User: The target is a secreted protein from Pseudomonadaceae.

Target sequence: MRLAALLPVLFLFAAAQASADSMRCGSTLISSGDTTSDAYSRCGEPTDRSYLGTRIVVGDWGQREEVRVEEWIYGPWNGMLYFVIFKGNRVDSIQSKRSD

Starting nanobody, numbered sequentially along the chain: DVQLVESGGGLVQAGGSLRLSCAASGFTFSVAAMYWGRQAPGKGREWVSGINQNGDDIAYASSVKGRFTISRDNAKNTLYLQMNNLKPEDTALYYCAKGKSGFNLTTDLDDFAYWGQGTQVTVSS

Computed backbone of the complex, before any changes:
Amino acid sequence: MRLAALLPVLFLFAAAQASADSMRCGSTLISSGDTTSDAYSRCGEPTDRSYLGTRIVVGDWGQREEVRVEEWIYGPWNGMLYFVIFKGNRVDSIQSKRSD
Amino acid sequence: DVQLVESGGGLVQAGGSLRLSCAASGFTFSVAAMYWGRQAPGKGREWVSGINQNGDDIAYASSVKGRFTISRDNAKNTLYLQMNNLKPEDTALYYCAKGKSGFNLTTDLDDFAYWGQGTQVTVSS
């Protein structure tokens, strides 16, 4: 009997780190960690913006802090829309999608 | 100001059809995810259907899938719901809604930012 190689498949679920894409605005970029001021000054007025409410985060000392969450939509630029999520006035993520 | 104005409701016999329209203004319609919800008498609100900004992602509640078709015309700032093979259970006030987020569709009614006043659909047996 020659069939007993059960290789255990180790399924490593890495916790998904929020990965942020960069968004080009003419000759400049914004990326994760940039502020709402940075986005506005570099990219101008968004096509639409929405307040998504708040999140409670726990700081290093156990204190509870409430941060605002916003979505700014840019484009269409070259057929693409960009959805920029801000948490606490900083870019958390950038997602893109075809406008057409 | 965001405004959503539904129309096309009415009284129809079971098995019949209606087409609802939602005229949108006060925001850039072509970048928003849009939805239909409904509220039957004496019941809570129910999510019905959603469509992303360009119509390439569409979802339906299981109770309406295959009978209802959501669509949009971004040139006219108008959302539609074609309702076929209507049943008495479809009797409700139908609302269109603008989602808070434009990126992904949601089935959570609490993620909808704006709702219209609604249009009444009554299906007689």

Reply: All the structures and binding effects discussed here are predictions, not measurements.

User: The first design is Thr28Asn + Lys100Asp. Binder Thr28, in CDR1, rests against target Thr47, and binder Lys100, in CDR3, hydrogen-bonds through its backbone to target Ser50. What happens?

Reply: Predicted affinity falls, so the starting nanobody remains the baseline. The model finds no reliable binding pose. The new aspartate may be repelled by acidic target residues such as Glu71, but either mutation could be responsible.

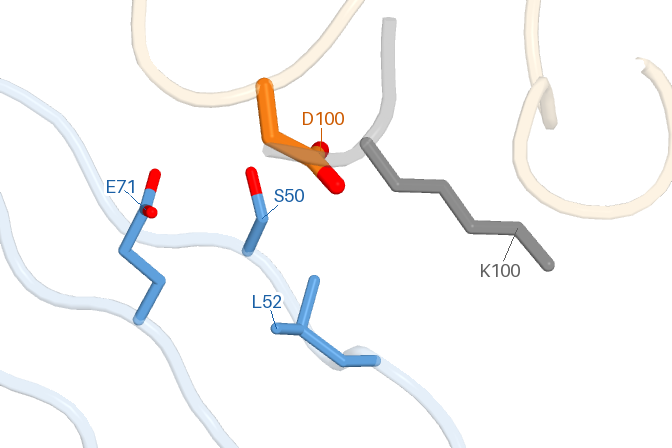
Lys100Asp laid onto the baseline pose near target Ser50, Leu52 and Glu71, with the old side chain gray, the new one orange and target residues blue. These views use one predicted model apiece and draw its polar contacts as dashes; the text follows the consensus of the predictions, so the two can differ.

User: What about Asn54Gln + Ser101Tyr? In CDR2, Asn54 touches target Asp100 and hydrogen-bonds to its backbone, while Ser101 in CDR3 hydrogen-bonds to target Glu71.

Reply: This design is less likely to bind, by the model, and its placement is uncertain. Both replacements are longer and could misalign hydrogen bonds suited to short side chains, though their effects cannot be separated here.

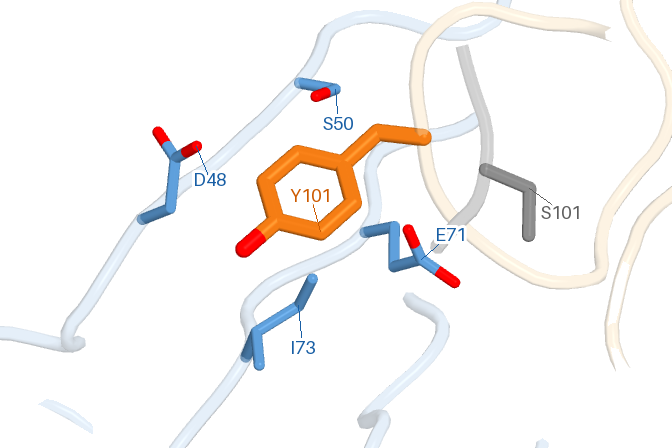
Ser101Tyr with target Asp48, Ser50, Glu71 and Ile73.

User: Binder Phe103, in CDR3, lies against target Phe83, Gln95 and Lys97, and its backbone hydrogen-bonds to that lysine. What does Phe103Gly do?

Reply: It lowers predicted affinity and leaves no dependable pose. Glycine probably gives up the ring's packing across the target's strands, and its flexibility may also loosen the loop.

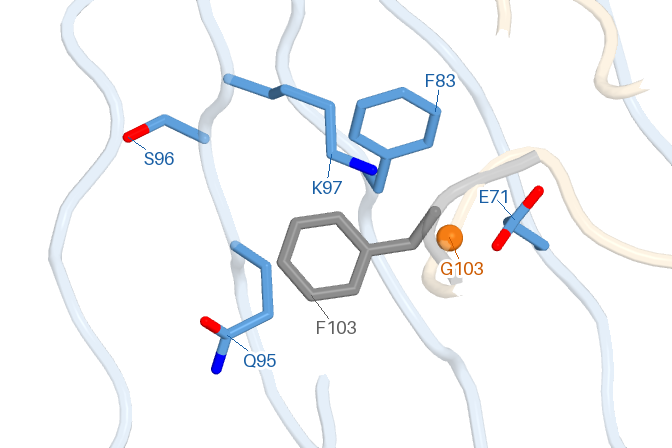
Phe103Gly laid onto the baseline pose near target Phe83, Gln95 and Lys97.

User: Next door, binder Gly102 makes a backbone hydrogen bond to target Glu71. How does Gly102Glu fare?

Reply: The model rates it less likely to bind and cannot place it with confidence. Glutamate adds bulk where there was no side chain, along with negative charge near target Asp48 and Glu71. Either could hurt.

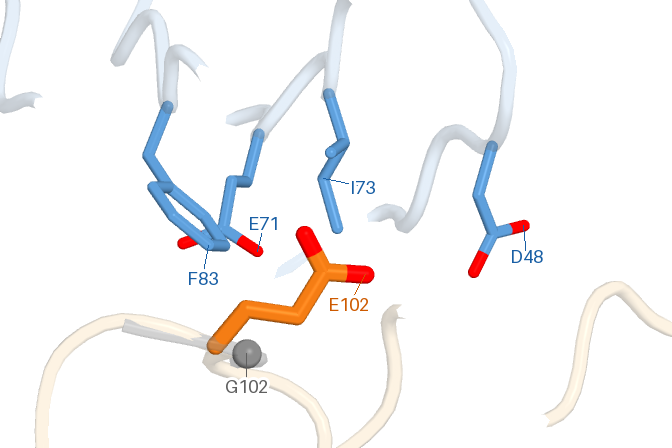
Gly102Glu overlaid on the baseline pose beside target Asp48, Glu71, Ile73 and Phe83.

User: And Lys98Gln + Gly102Met? This changes the same glycine along with CDR3's Lys98, which forms a salt bridge with target Asp48.

Reply: Predicted affinity falls, and no clear pose emerges. Neutral glutamine cannot keep a salt bridge, and methionine may crowd the loop's approach to target Glu71. The pair does not show which matters more.

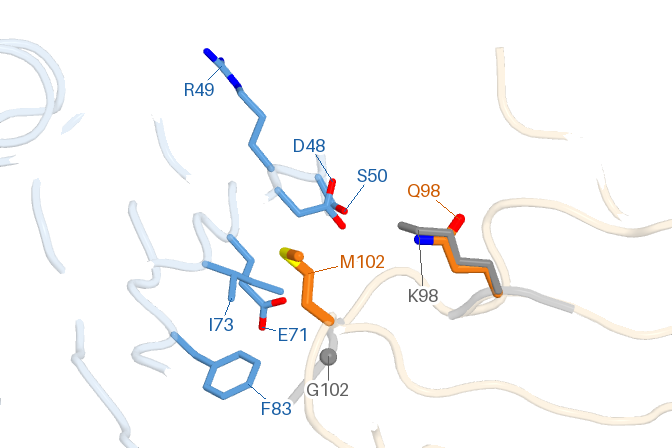
Lys98Gln + Gly102Met laid onto the baseline pose near target Asp48, Ser50, Glu71 and Ile73.

User: Binder Phe112, in CDR3, has no consistent contact with the target. What comes of Phe112Leu?

Reply: Binding becomes less likely, by the model, and the complex is poorly defined. Target contacts do not explain this. The aromatic ring may support the shape of CDR3 from within the nanobody.

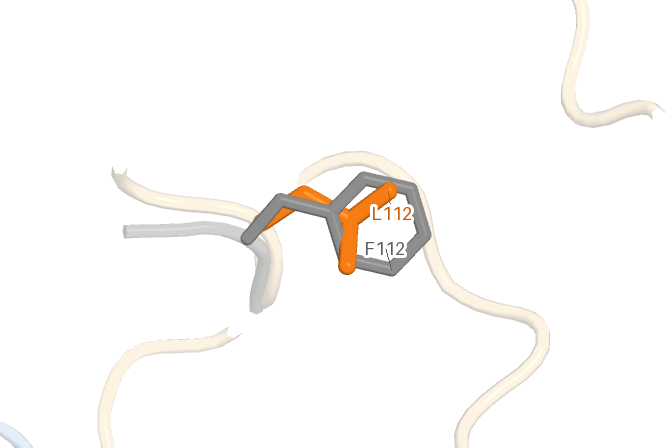
Phe112Leu laid onto the baseline pose, with no target residue close enough to draw.

User: What if Phe103Glu replaces the binder ring that meets target Phe83, Gln95 and Lys97?

Reply: Predicted affinity drops below the baseline, with no trustworthy pose to inspect. Glutamate could in principle pair with target Lys97, but a carboxylate is costly to strip of water and probably makes a poor neighbor for target Phe83.

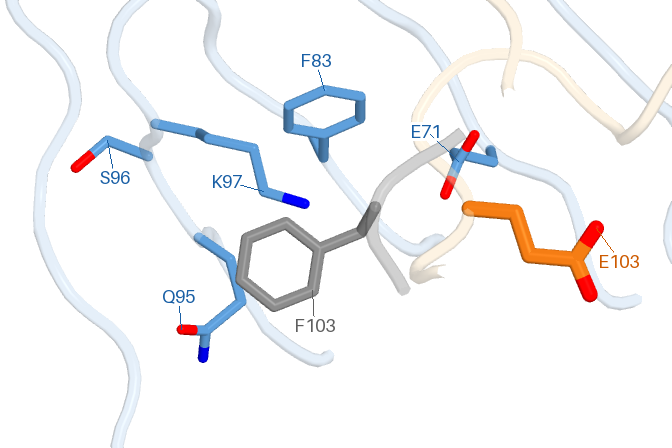
Phe103Glu overlaid on the baseline pose near target Glu71, Phe83, Gln95 and Lys97.

User: How does Lys100Leu do, at the binder position whose backbone bonds to target Ser50?

Reply: By the model, it is less likely to bind, and its contacts are unresolved. Leucine has the same backbone groups, so that bond does not explain the result. Its shorter, branched side chain may fit this spot less well than lysine's.

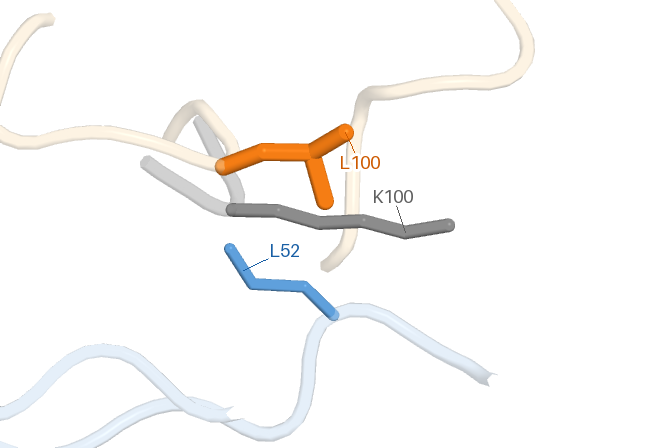
Lys100Leu laid onto the baseline pose beside target Leu52.

User: Ser101Phe changes the binder serine that hydrogen-bonds to target Glu71. What is the prediction?

Reply: Computed affinity falls, and the nanobody has no settled position. Phenylalanine removes the hydroxyl and adds a large ring. Together with the earlier design containing tyrosine here, this suggests that the site suits a small hydrogen-bond donor.

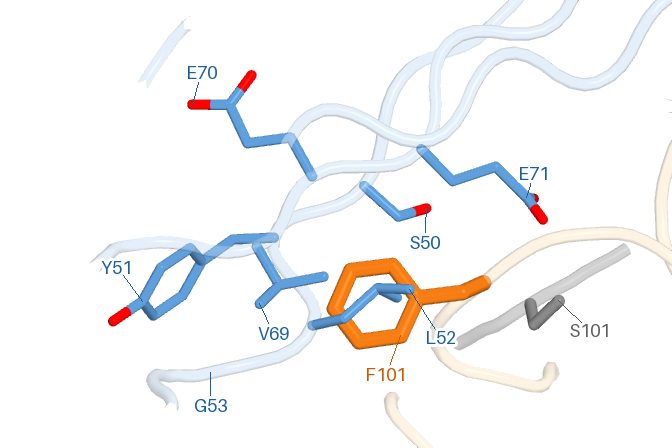
Ser101Phe overlaid on the baseline pose near target Ser50, Leu52, Val69 and Glu71.

User: Consider Asn54Leu + Lys100Gly. The binder's asparagine bonds to the backbone of target Asp100, and its lysine uses its own backbone to bond to target Ser50.

Reply: The pair is less likely to bind, by the model, and gives no convincing pose. Leucine lacks asparagine's hydrogen-bonding amide, while glycine may make CDR3 too mobile. Neither can be blamed alone.

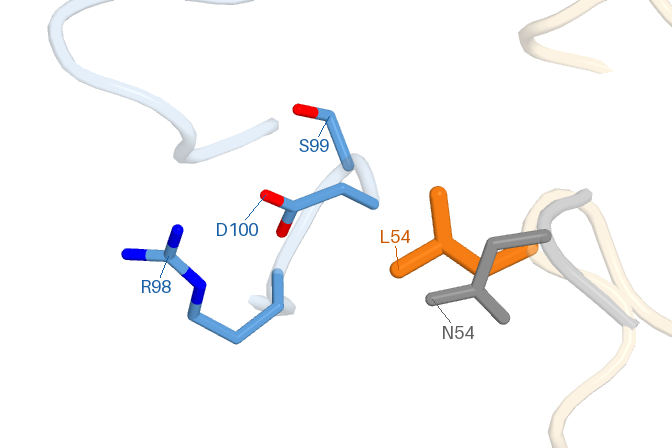
Asn54Leu laid onto the baseline pose near target Arg98, Ser99 and Asp100.

User: What does Gly102Tyr do where the binder's backbone meets target Glu71?

Reply: Predicted affinity falls, and the binding geometry is uncertain. Designs with glutamate, methionine and tyrosine here all fare worse despite their different chemistry. The position may lack room for a side chain, or need a backbone bend that glycine adopts most easily.

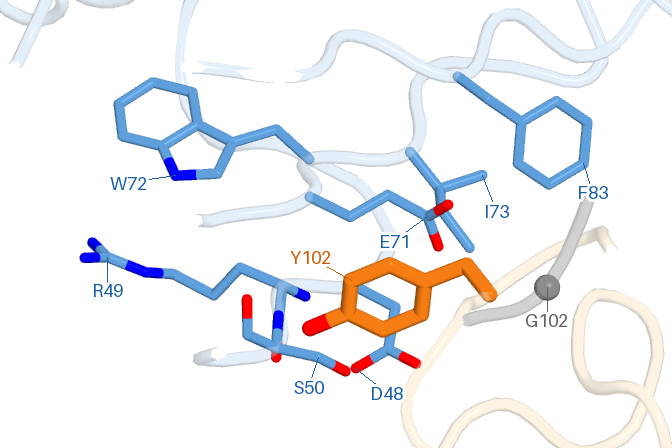
Gly102Tyr overlaid on the baseline pose among target Asp48, Glu71, Ile73 and Phe83.

User: And Asn54Glu, replacing the binder asparagine that touches and hydrogen-bonds to target Asp100?

Reply: The model finds binding less likely and offers no reliable arrangement. Glutamate may repel that aspartate and cannot donate a side-chain hydrogen bond. A preference for a short, neutral amide would also fit the designs containing glutamine and leucine here.

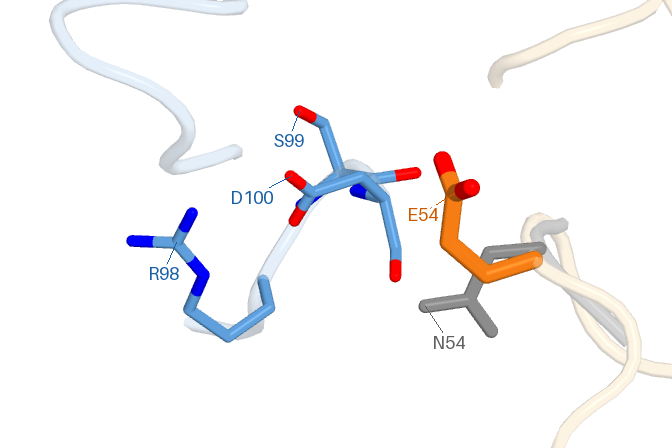
Asn54Glu laid onto the baseline pose beside target Arg98, Ser99 and Asp100.

User: How about Gln53Trp + Asn104Gly? Gln53 in CDR2 sits against target Leu81 and hydrogen-bonds to the backbone of target Arg98. Asn104 in CDR3 only grazes target Lys97.

Reply: Predicted affinity falls, so the baseline is still the starting nanobody. Without a dependable pose, the cause stays open: tryptophan may be too large for the site, or glycine may loosen the loop beside binder Phe103.

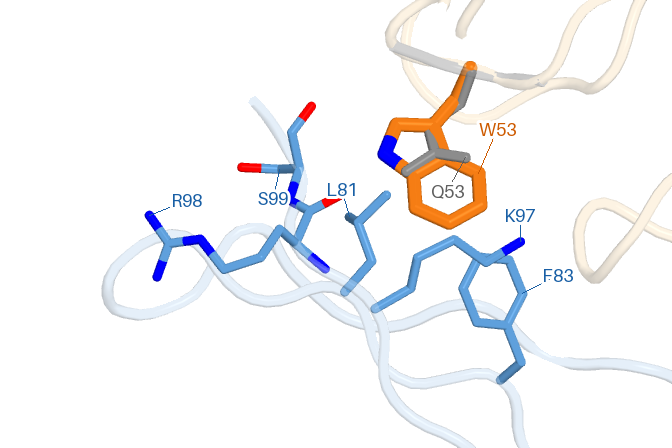
Gln53Trp overlaid on the baseline pose near target Leu81, Lys97, Arg98 and Ser99.

User: Ile58Thr + Thr107Ser changes a residue in CDR2 and one in CDR3, neither in steady contact with the target. How does it compare?

Reply: Predicted affinity rises sharply, and this design becomes the baseline, with both mutations carried forward. Neither new residue makes a lasting target contact, so contacts do not explain the gain. The smaller side chains might help the loops adopt their binding shape, but neither mutation can be credited alone.

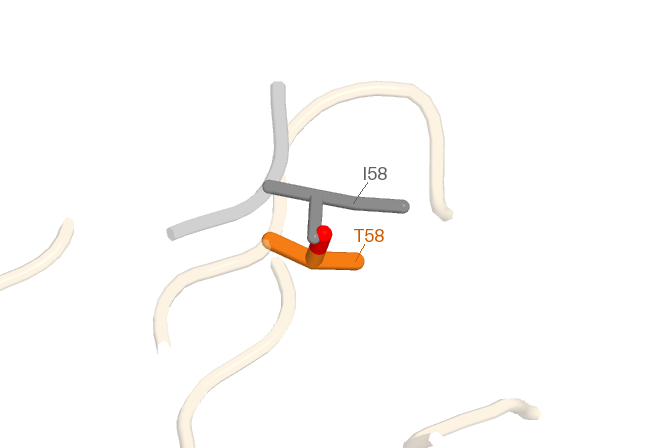
Ile58Thr, with no target residue near enough to be shown.

User: In this baseline, binder Lys100 leans on target Leu52 as well as making its backbone bond to target Ser50. What does Lys100Trp do?

Reply: Predicted affinity is about unchanged, and the baseline keeps lysine. The pose shifts, with tryptophan lying against target Glu71 and Ile85. Binder Thr28 gains hydrogen bonds to target Thr47 and Asp48 and packs against the latter. Meanwhile, binder Ser101 loses its bond to target Glu71, and binder Phe103 loses its packing against target Phe83 and Gln95. The gains and losses appear to cancel.

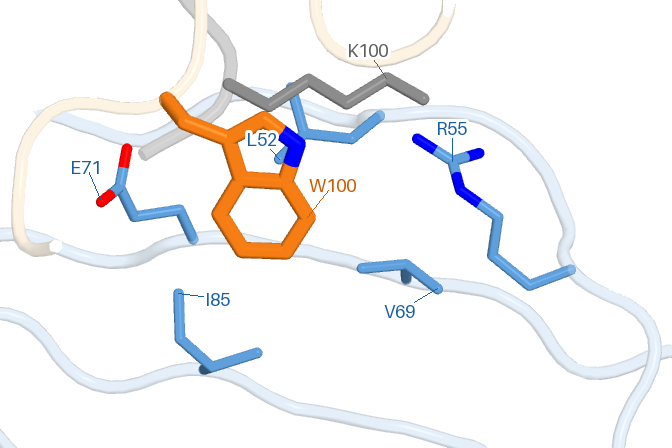
Lys100Trp with the old binder laid onto the new pose, near target Leu52, Glu71 and Ile85.

User: What about Thr28Arg, at the CDR1 position that rests against target Thr47?

Reply: This design is far less likely to bind, by the model, and is not kept. Arginine still touches target Thr47, so the contacts do not account for so large a loss. A long, charged side chain may cost more to hold in place, or threonine may help shape CDR1.

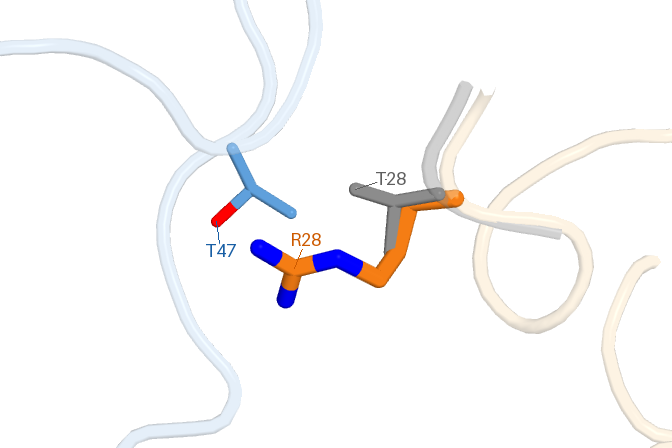
Thr28Arg beside target Thr47.

User: Gln53His replaces the binder glutamine that meets target Leu81 and bonds to the backbone of target Arg98. What follows?

Reply: Predicted affinity rises by a large margin, and Gln53His joins the baseline. Histidine keeps both interactions and also packs against target Lys97 and Ser99. Its compact, polar ring probably fills the site more fully while preserving the hydrogen bond, whereas tryptophan may be too bulky.

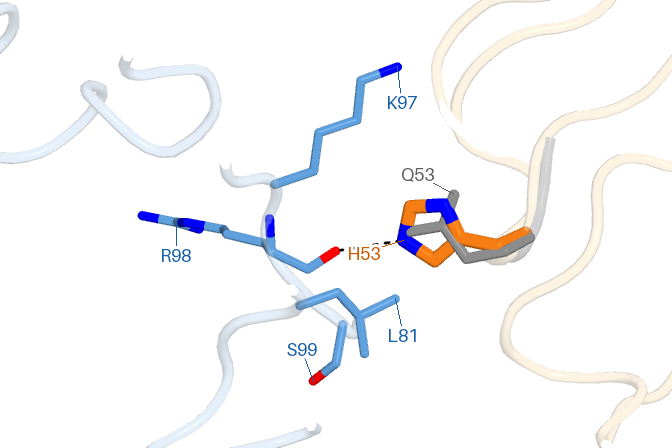
Gln53His with target Leu81, Lys97, Arg98 and Ser99.

User: How does Asp56Arg + Phe103Val fare? Asp56 in CDR2 has no stable target contact, while binder Phe103 covers target Phe83, Gln95 and Lys97 and makes a backbone bond to the lysine.

Reply: It is less likely to bind, by the model, so the baseline stands. Valine keeps the backbone bond and the contacts with target Phe83 and Gln95, but no longer packs against Lys97. Binder Arg56 touches target Asp100 and bonds to its backbone, yet sits near the like charge of target Arg98. Binder Val31 also gains contact with target Asp48. Repulsion, reduced packing or both may outweigh these additions.

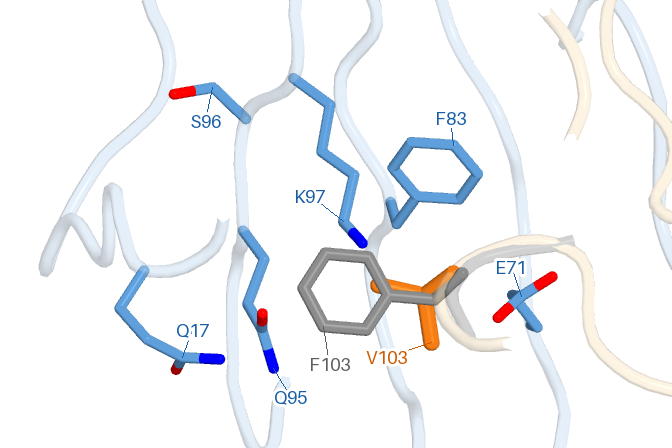
Phe103Val with target Phe83, Gln95 and Lys97.

User: Which design is best overall?

Reply: The nanobody with Gln53His + Ile58Thr + Thr107Ser is best. By the model, it is far more likely to bind than the starting design, and its interface is predicted with confidence.

Final sequence: DVQLVESGGGLVQAGGSLRLSCAASGFTFSVAAMYWGRQAPGKGREWVSGINHNGDDTAYASSVKGRFTISRDNAKNTLYLQMNNLKPEDTALYYCAKGKSGFNLTSDLDDFAYWGQGTQVTVSS

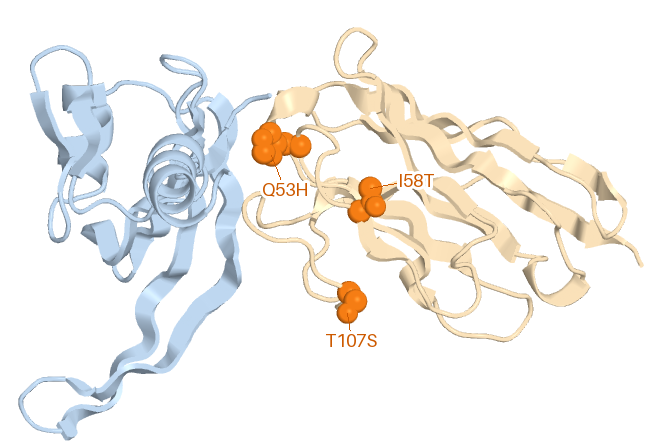
The whole final complex, with the target pale blue, the binder pale orange and the side chains of Gln53His + Ile58Thr + Thr107Ser as orange spheres.

User: What does this target want from a binder?

Reply: The predictions favor a CDR3 that meets the target's strands with closely fitted polar groups and an aromatic ring. Binder Lys98 supplies a positive charge for target Asp48, and the backbone of binder Lys100 bonds to target Ser50. The small binder residues Ser101 and Gly102 bond to target Glu71, while binder Phe103 covers target Phe83, Gln95 and Lys97.

In CDR1, compact side chains do the packing: Thr28 against target Thr47, and Val31 against target Thr47, Ile73 and Leu81. In CDR2, the predictions favor a small polar ring at His53 and a short neutral amide at Asn54, which bond to the backbones of target Arg98 and Asp100, respectively. Binder Thr58 and Ser107 are favored as a pair, and Phe112 is worth keeping, although none steadily touches the target.

On the binder, the predictions argue against arginine at 28, glutamate at 54, large rings at 101, and replacing Gly102 or Phe103. At binder position 100, leucine lowers predicted affinity, while tryptophan only trades one set of contacts for another.